The target is an HTH tetR-type domain-containing protein from Actinomycetes.

Target sequence: MARPRKFDETQALAAAMETFWRRGYEATSTRDLSDSTGLGQSSLYNAFGDKRELYLRALRHYYETHTAEQTAFLARPGPVKDRLRELMVRALDADLSDPDASGCFSINASVEIARSDDDVREEVRRHFTTVEQALAETIARGQRSGEISPEHSAGTLARQVLSTYYGLRVLARVHKDRNALLGVVESAVSAL

Starting minibinder sequence: MKPLSQYSPRQLYFIALFQAYDELDDVRAAGAGDDERIAAIEDRMDELYDGRLAALREEARRR

A model of the two together, with the target as the first chain:
């Protein structure tokens, strides 16, 4: 049976995405991508186009995948503040365990290339908006149940949580004191 | 395309995660009545996230 094109592309796309995430866009060569995907250069171009197009495909798929996972996690039953705390703590622990200090792919794309590439900038903007909306819905749920103060809008609180979340991801690349970073998480959650 | 045994643990995590999302996307595109299947795929994606920490620690051990 011939392999489904979508399945083979998904495997190659995931491997390429991981390589871009670990090495950065500019530092990733076609040979790096061939090695990580197992595809020769002409096969890569035939399937995905050039390096830029492959990066955009990888970034979009990562964002869709990451958002789906985060939304499912946030939707689980239980206290909303516990959900938000765990979201931040699990990301922090993954960052602190990373020997390459690769950080957050979303932030890396934003800093490295989004200012000079309109398509990347739009994907990053769309991603941040989608995550912000998911957080706002989660926070609004906590406000309706009485767990979170209704003094500020769910949208404002979501932007605050998102800013803290990404700030922690940046700090964890260079600041390895887990207890200090956990203090930031607890301060942010308790302020809700 | 290279054998799965030649991918790093981090790459295997992302391959599994992307494949789970593609399945979720296919189920949603097929339409109505699959809430239990969607929930099961979403639970599996969450479980894969727990395995990400193990994958990162495996990469660190190889260094």
């Amino acid at each position: 049976m011939a392999r489904p094109r979508k399945f083979d592309e998904t495997q190659a796309l995931a491997a390429a995405m991981e390589t871009f995430w670990r090495r950065g866009y500019e530092a990733t060569s076609t040979r790096d991508l061939s090695d990580s995907t197992g595809l020769g250069q002409s096969s890569l171009y035939n399937a995905f186009g050039d390096k830029r197009e492959l990066y955009l495909r990888a970034l979009r798929h990562y964002y869709e995948t990451h958002t789906a996972e985060q939304t499912a996690f946030l939707a689980r039953p239980g206290p909303v503040k516990d959900r938000l705390r765990e979201l931040m703590v699990r990301a922090l622990d993954a960052d602190l365990s990373d020997p390459d200090a690769s950080g957050c792919f979303s932030i890396n794309a934003s800093v490295e290339i989004a200012r000079s590439d309109d398509d990347v900038r739009e994907e990053v903007r769309r991603h941040f908006t989608t995550v912000e909306q998911a957080l706002a819905e989660t926070i609004a749920r906590g406000q309706r149940s009485g767990e979170i103060s209704p003094e500020h809008s769910a949208g404002t609180l979501a932007r605050q949580v998102l800013s803290t979340y990404y700030g922690l991801r940046v700090l964890a690349r260079v600041h390895k004191d887990r207890n200090a970073l956990l203090g930031v998480v607890e301060s942010a959650v308790s302020a809700l | 395309m290279k054998p799965l045994s030649q991918y790093s643990p981090r790459q295997l995590y992302f391959i599994a995660l992307f494949q789970a999302y593609d399945e979720l996307d296919d189920v949603r595109a097929a339409g109505a009545g699959d809430d239990e299947r969607i929930a099961a795929i979403e639970d599996r994606m969450d479980e894969l996230y727990d395995g990400r920490l193990a994958a990162l620690r495996e990469e660190a051990r190889r260094r």

All structures and binding outcomes here are computed predictions rather than measurements.

Trial 1 is D22->N + L56->D. The binder's D22, in helix 1, touches target K6 and hydrogen bonds to T10 and H61, while its L56, in helix 2, lies against target A94, S97 and D98. The predicted consequence is preserved binding, and the parent sequence stays. N22 keeps both hydrogen bonds, which suggests they need no negative charge, and D56 settles against target S97 and P99.

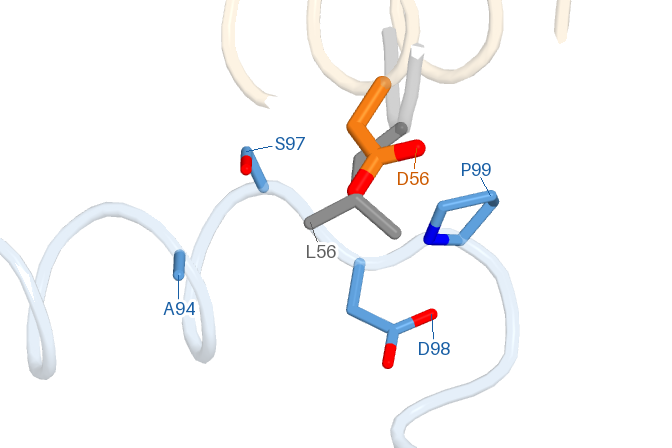
L56->D near target A94, S97, D98 and P99, with the old side chain gray, the new one orange and target residues blue. The close-ups each come from a single predicted structure, whose polar contacts are dashed; a bond that most other predictions lack is treated as absent in the text.

Trial 2 is F14->W, in helix 1, where the phenylalanine rests against target M17, E18 and W21. The substitution enhances predicted affinity and becomes part of the parent sequence. Tryptophan keeps M17 and W21 and also reaches target Y62. Its larger ring probably fills this mostly hydrophobic, aromatic site more completely.

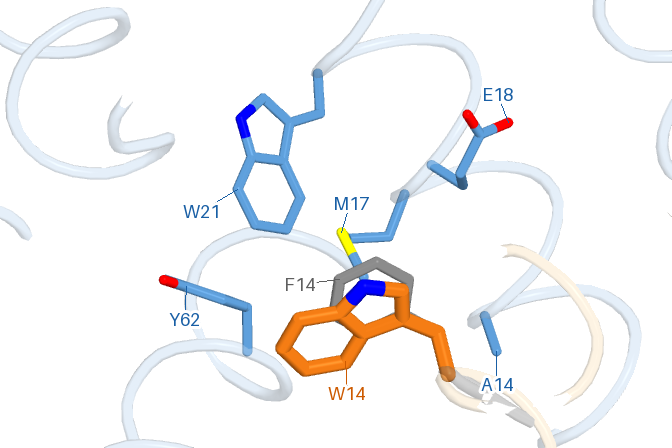
F14->W among target A14, M17, E18, W21 and Y62.

Trial 3 is R10->A + L56->G. Binder R10 touches target E18 and forms salt bridges with D98 and D100, and L56 still meets target A94, S97 and D98. In summary, this is a predicted setback, so it is dropped. A10 retains only E18, and G56 just grazes S97. Lost charge pairing, lost packing or glycine's tendency to loosen a helix could each be responsible.

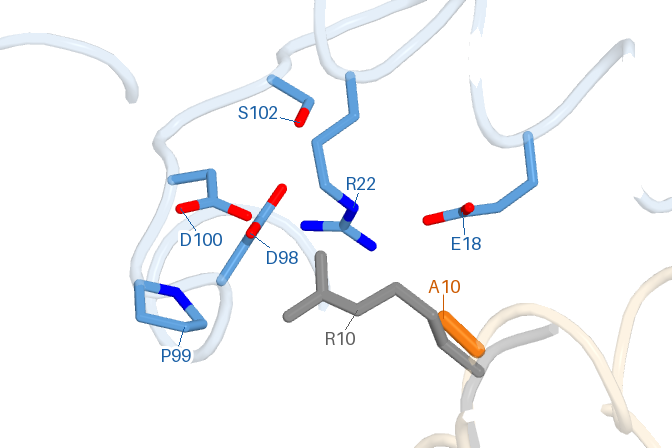
R10->A near target E18, R22, D98 and D100.

In trial 4, the binder is changed by Q11->L + D46->I. Binder Q11 hydrogen bonds to target E18, and binder D46 pairs with target R76 but sits near the like charge of E69. What follows for predicted binding is enhancement, and both changes are carried forward. L11 contacts target A14, A15 and E18, while I46 nestles against E69, A72, F73 and R76. Binder D43 now supplies the salt bridge to R76. Better nonpolar packing and relief of charge repulsion are plausible reasons, though neither change can be credited alone.

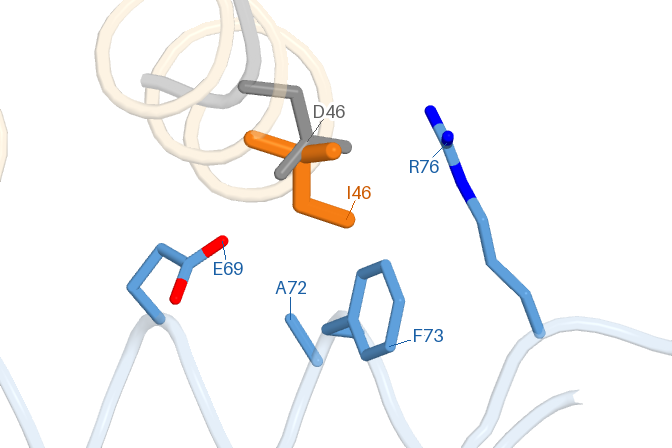
D46->I beside target E69, A72, F73 and R76.

Trial 5 is I46->F + R63->N. The isoleucine occupies the patch around target F73, and the binder's terminal R63 touches target P99 and hydrogen bonds to the backbone of S97. The consequence is weaker predicted binding, and the parent sequence stands. F46 has the same neighbors as isoleucine, but N63 makes no lasting contact and the bridge from binder D43 to target R76 disappears. The ring may fit less well, or the tail may miss its anchor.

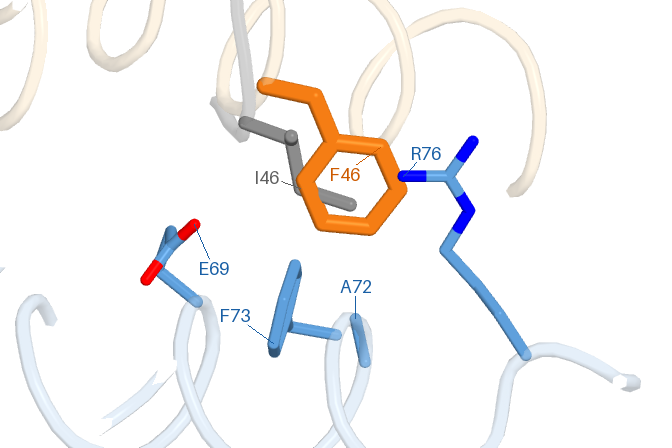
I46->F beside target E69, A72, F73 and R76.

Trial 6 is F18->E + D43->Q. Binder F18 sits among target T10, L13, A14, M17, H61, Y62 and T65, and binder D43 pairs with target R76. The substitutions are neutral with respect to predicted affinity and are not kept. The binder's new E18 touches target A14, H61 and T65, hydrogen bonding to H61, while Q43 disengages. The new bond may offset lost packing, and the R76 bridge appears dispensable here.

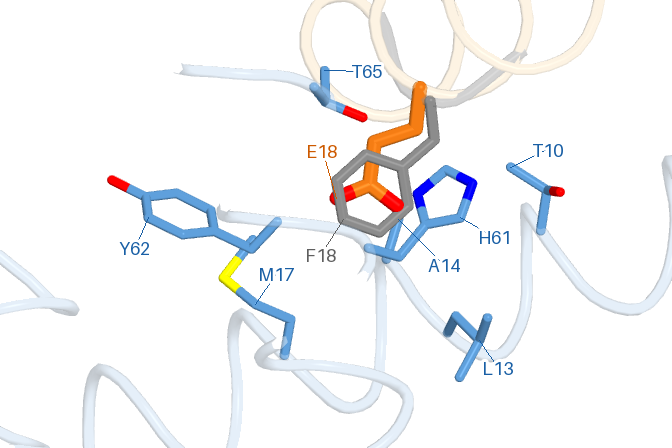
F18->E among target T10, L13, A14, M17, H61, Y62 and T65.

Trial 7 is M45->F + R52->Y, both in helix 2. M45 leans on target T65 and E69, and R52 only brushes target A94. The prediction amounts to a neutral change, leaving the parent sequence in place. F45 shifts to target A68 and E69, and Y52 makes marginal contact with W21. Neither ring seems to find much extra surface to bury.

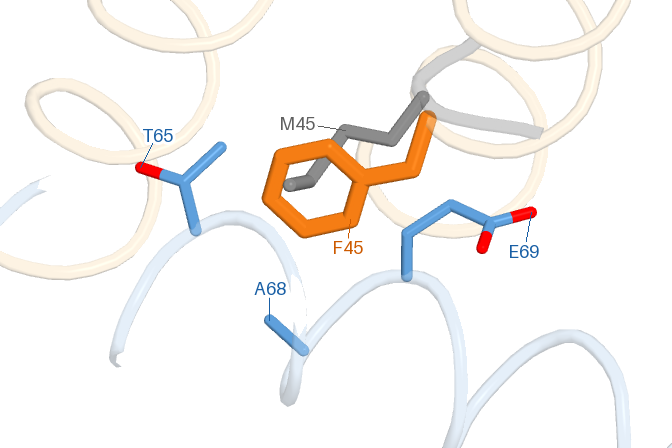
M45->F near target T65, A68 and E69.

In trial 8, the binder's N-terminal loop is changed by L4->Y + Y7->W. L4 touches target Q11, and Y7 meets target Q11 and A15 while hydrogen bonding to the backbone of S36. No net effect on binding is predicted, and neither change is retained. Y4 adds a hydrogen bond to Q11, but W7 is left skimming S36, so gain and loss may cancel.

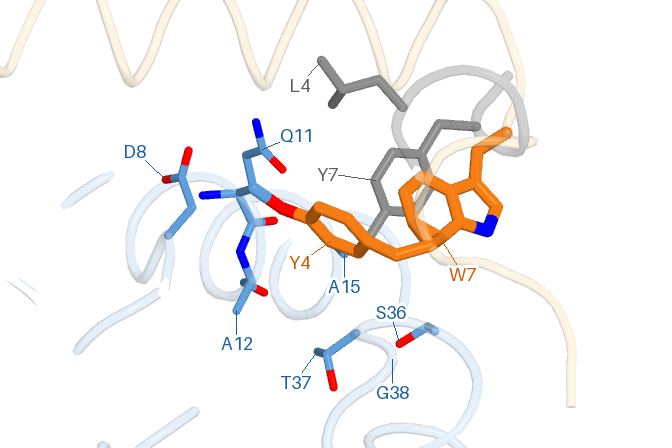
L4->Y + Y7->W near target Q11, A15 and S36.

Trial 9 is D43->S + M45->F. Binder D43 bridges to target R76, and M45 contacts target T65 and E69. The predicted consequence is greatly weakened binding, and the pair is discarded. The variant cannot be placed on the target reliably, so contacts offer no explanation. F45 and a different replacement of D43 were each tolerated in other pairings, which leaves either serine itself or the combination under suspicion.

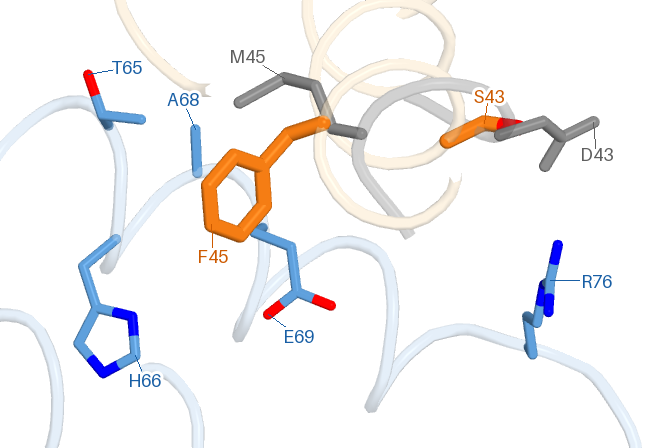
D43->S + M45->F laid onto the parent sequence's pose, near target T65, E69 and R76.

Trial 10 is F18->H + R57->K. Binder F18 occupies its site between target A14, M17, H61 and their neighbors, and binder R57 forms a salt bridge with target D93. The substitutions enhance predicted affinity, giving a new parent sequence. H18 contacts target A14, M17, H61 and T65, while K57 keeps the bridge and also lies against D93. Binder W14 and Q19 gain hydrogen bonds to the backbone of target A14 and F7, respectively. A smaller, polar ring may let helix 1 seat better, which fits the tolerance of glutamate here, but lysine could also contribute.

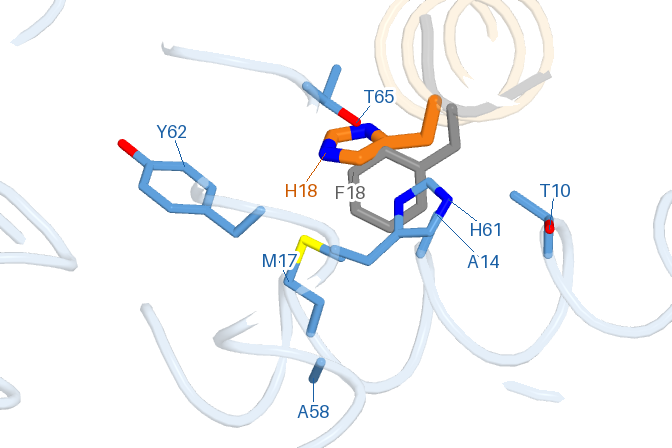
F18->H among target T10, A14, M17, H61, Y62 and T65.

Trial 11 is L11->F + D26->L. Binder L11 now touches only target E18, and binder D26 pairs with target K6. Overall this is predicted to be a neutral change, and it is not adopted. F11 extends to target A14 and A15, but L26 comes away from the target, and binder Y7 and H18 lose their contacts with A15 and A14. The ring may simply take over surface its neighbors covered.

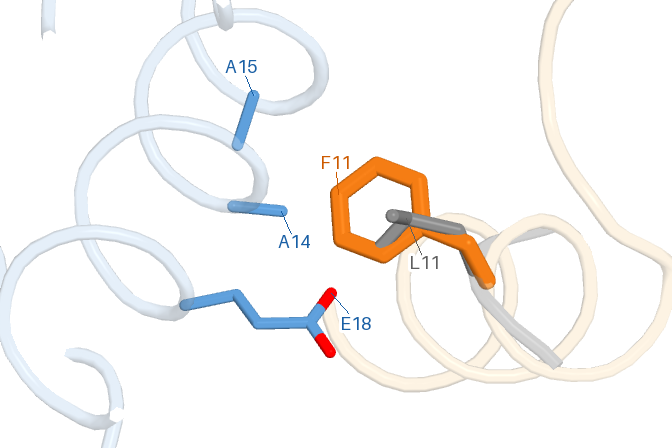
L11->F against target A14, A15 and E18.

In trial 12, the binder is changed by K2->Y + R52->V. K2 hydrogen bonds through its backbone to target Q11 and T37, and R52 now rests on target W21. What follows is a predicted impairment, so the parent sequence remains. Y2 spreads across target D35 to G38, trading the T37 bond for one to the D35 backbone. V52 no longer reaches the target, and binder W14 loses its hold on target A14. Valine's short reach and poor helix propensity may hurt, though the tyrosine cannot be cleared.

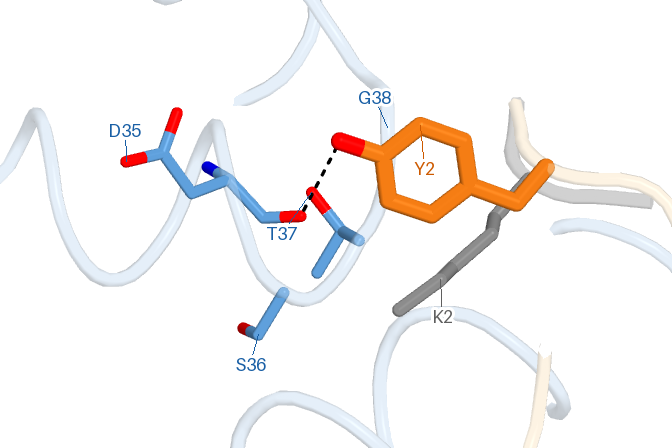
K2->Y along target D35, S36, T37 and G38.

Trial 13 is R52->H + L53->A. Binder R52 contacts target W21, and L53 lies against target R90, D93 and A94. The expected consequence is preserved binding, with no update to the parent sequence. H52 keeps W21, whereas A53 scarcely meets A94 and binder K57 loses its bridge to D93. The end of helix 2 picks up contacts with target S97, D98 and P99, which may compensate.

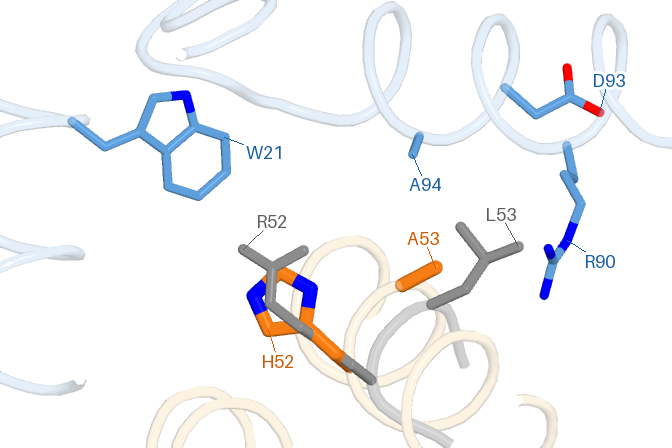
R52->H + L53->A near target W21, R90, D93 and A94.

Trial 14 is L56->Y, where the leucine now touches only target A94. The substitution reduces predicted affinity and is set aside. Tyrosine adds target S97, and binder R10 regains bridges to D98 and D100, yet binder W14 and Q19 lose their hydrogen bonds to the target backbone. Since aspartate was tolerated here, bulk that nudges the whole binder is a likelier cause than polarity.

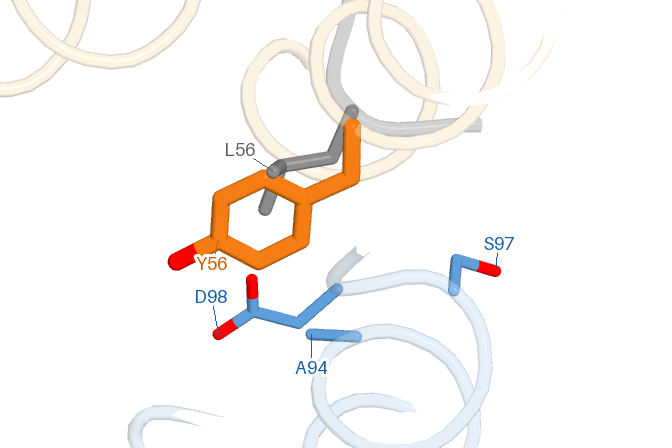
L56->Y near target A94, S97 and D98.

Trial 15 is K2->H + Y49->H. K2 has its backbone bonds to target Q11 and T37, and binder Y49 lies against target E69 and R90. The summary is a neutral change in predicted binding, so neither is kept. H2 preserves both bonds and adds one to the D35 backbone. H49 hydrogen bonds to R90, but binder D50 loses its salt bridge to that arginine, so the exchange may be roughly even.

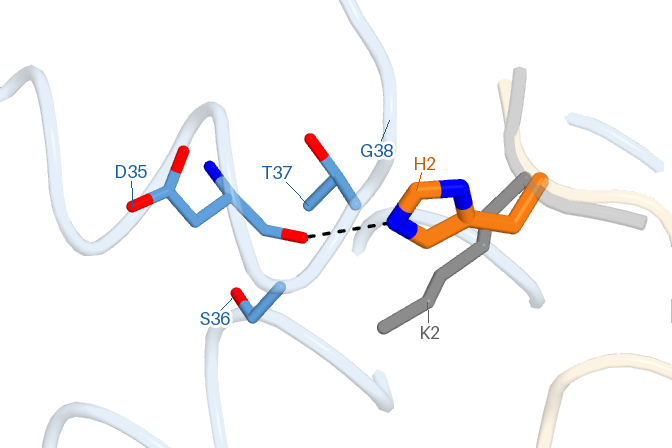
K2->H along target D35, S36, T37 and G38.

The best design overall comes from trial 10 and carries Q11->L + F14->W + F18->H + D46->I + R57->K. It is predicted to bind far better than the starting design, with a confidently modelled interface.

Final sequence: MKPLSQYSPRLLYWIALHQAYDELDDVRAAGAGDDERIAAIEDRMIELYDGRLAALKEEARRR

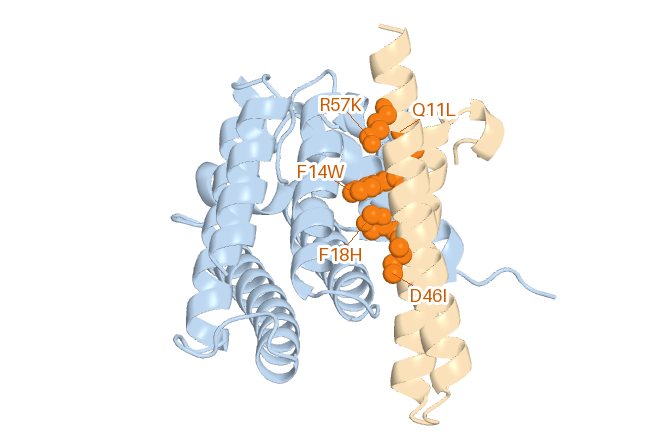
The whole final complex, with the target pale blue, the binder pale orange and side chains that differ from the start as orange spheres.

For this target, the predictions favor a large aromatic at binder position 14, against target M17, W21 and Y62. Tryptophan there is the only gain traced to a single change. From paired changes, they favor nonpolar side chains at 11, by target E18, and at 46, by A72 and F73, along with histidine at 18, by H61, and lysine at 57, opposite D93. Around that core, the best design keeps a hydrogen bonding side chain at 22 for target T10 and H61, arginines at 10 and 63 for target E18 and the S97 backbone, and acidic residues facing target K6, R76 and R90, although several of these salt bridges seem individually expendable.

The predictions argue against tyrosine at binder position 56 and most strongly against D43->S + M45->F. They also disfavor the pairs that shorten the arginine at 10, 52 or 63 to alanine, valine or asparagine, respectively, though the partner changes may share the blame. Beyond position 14, swapping in bigger rings brings no predicted gain in the combinations tried, even when it adds contacts.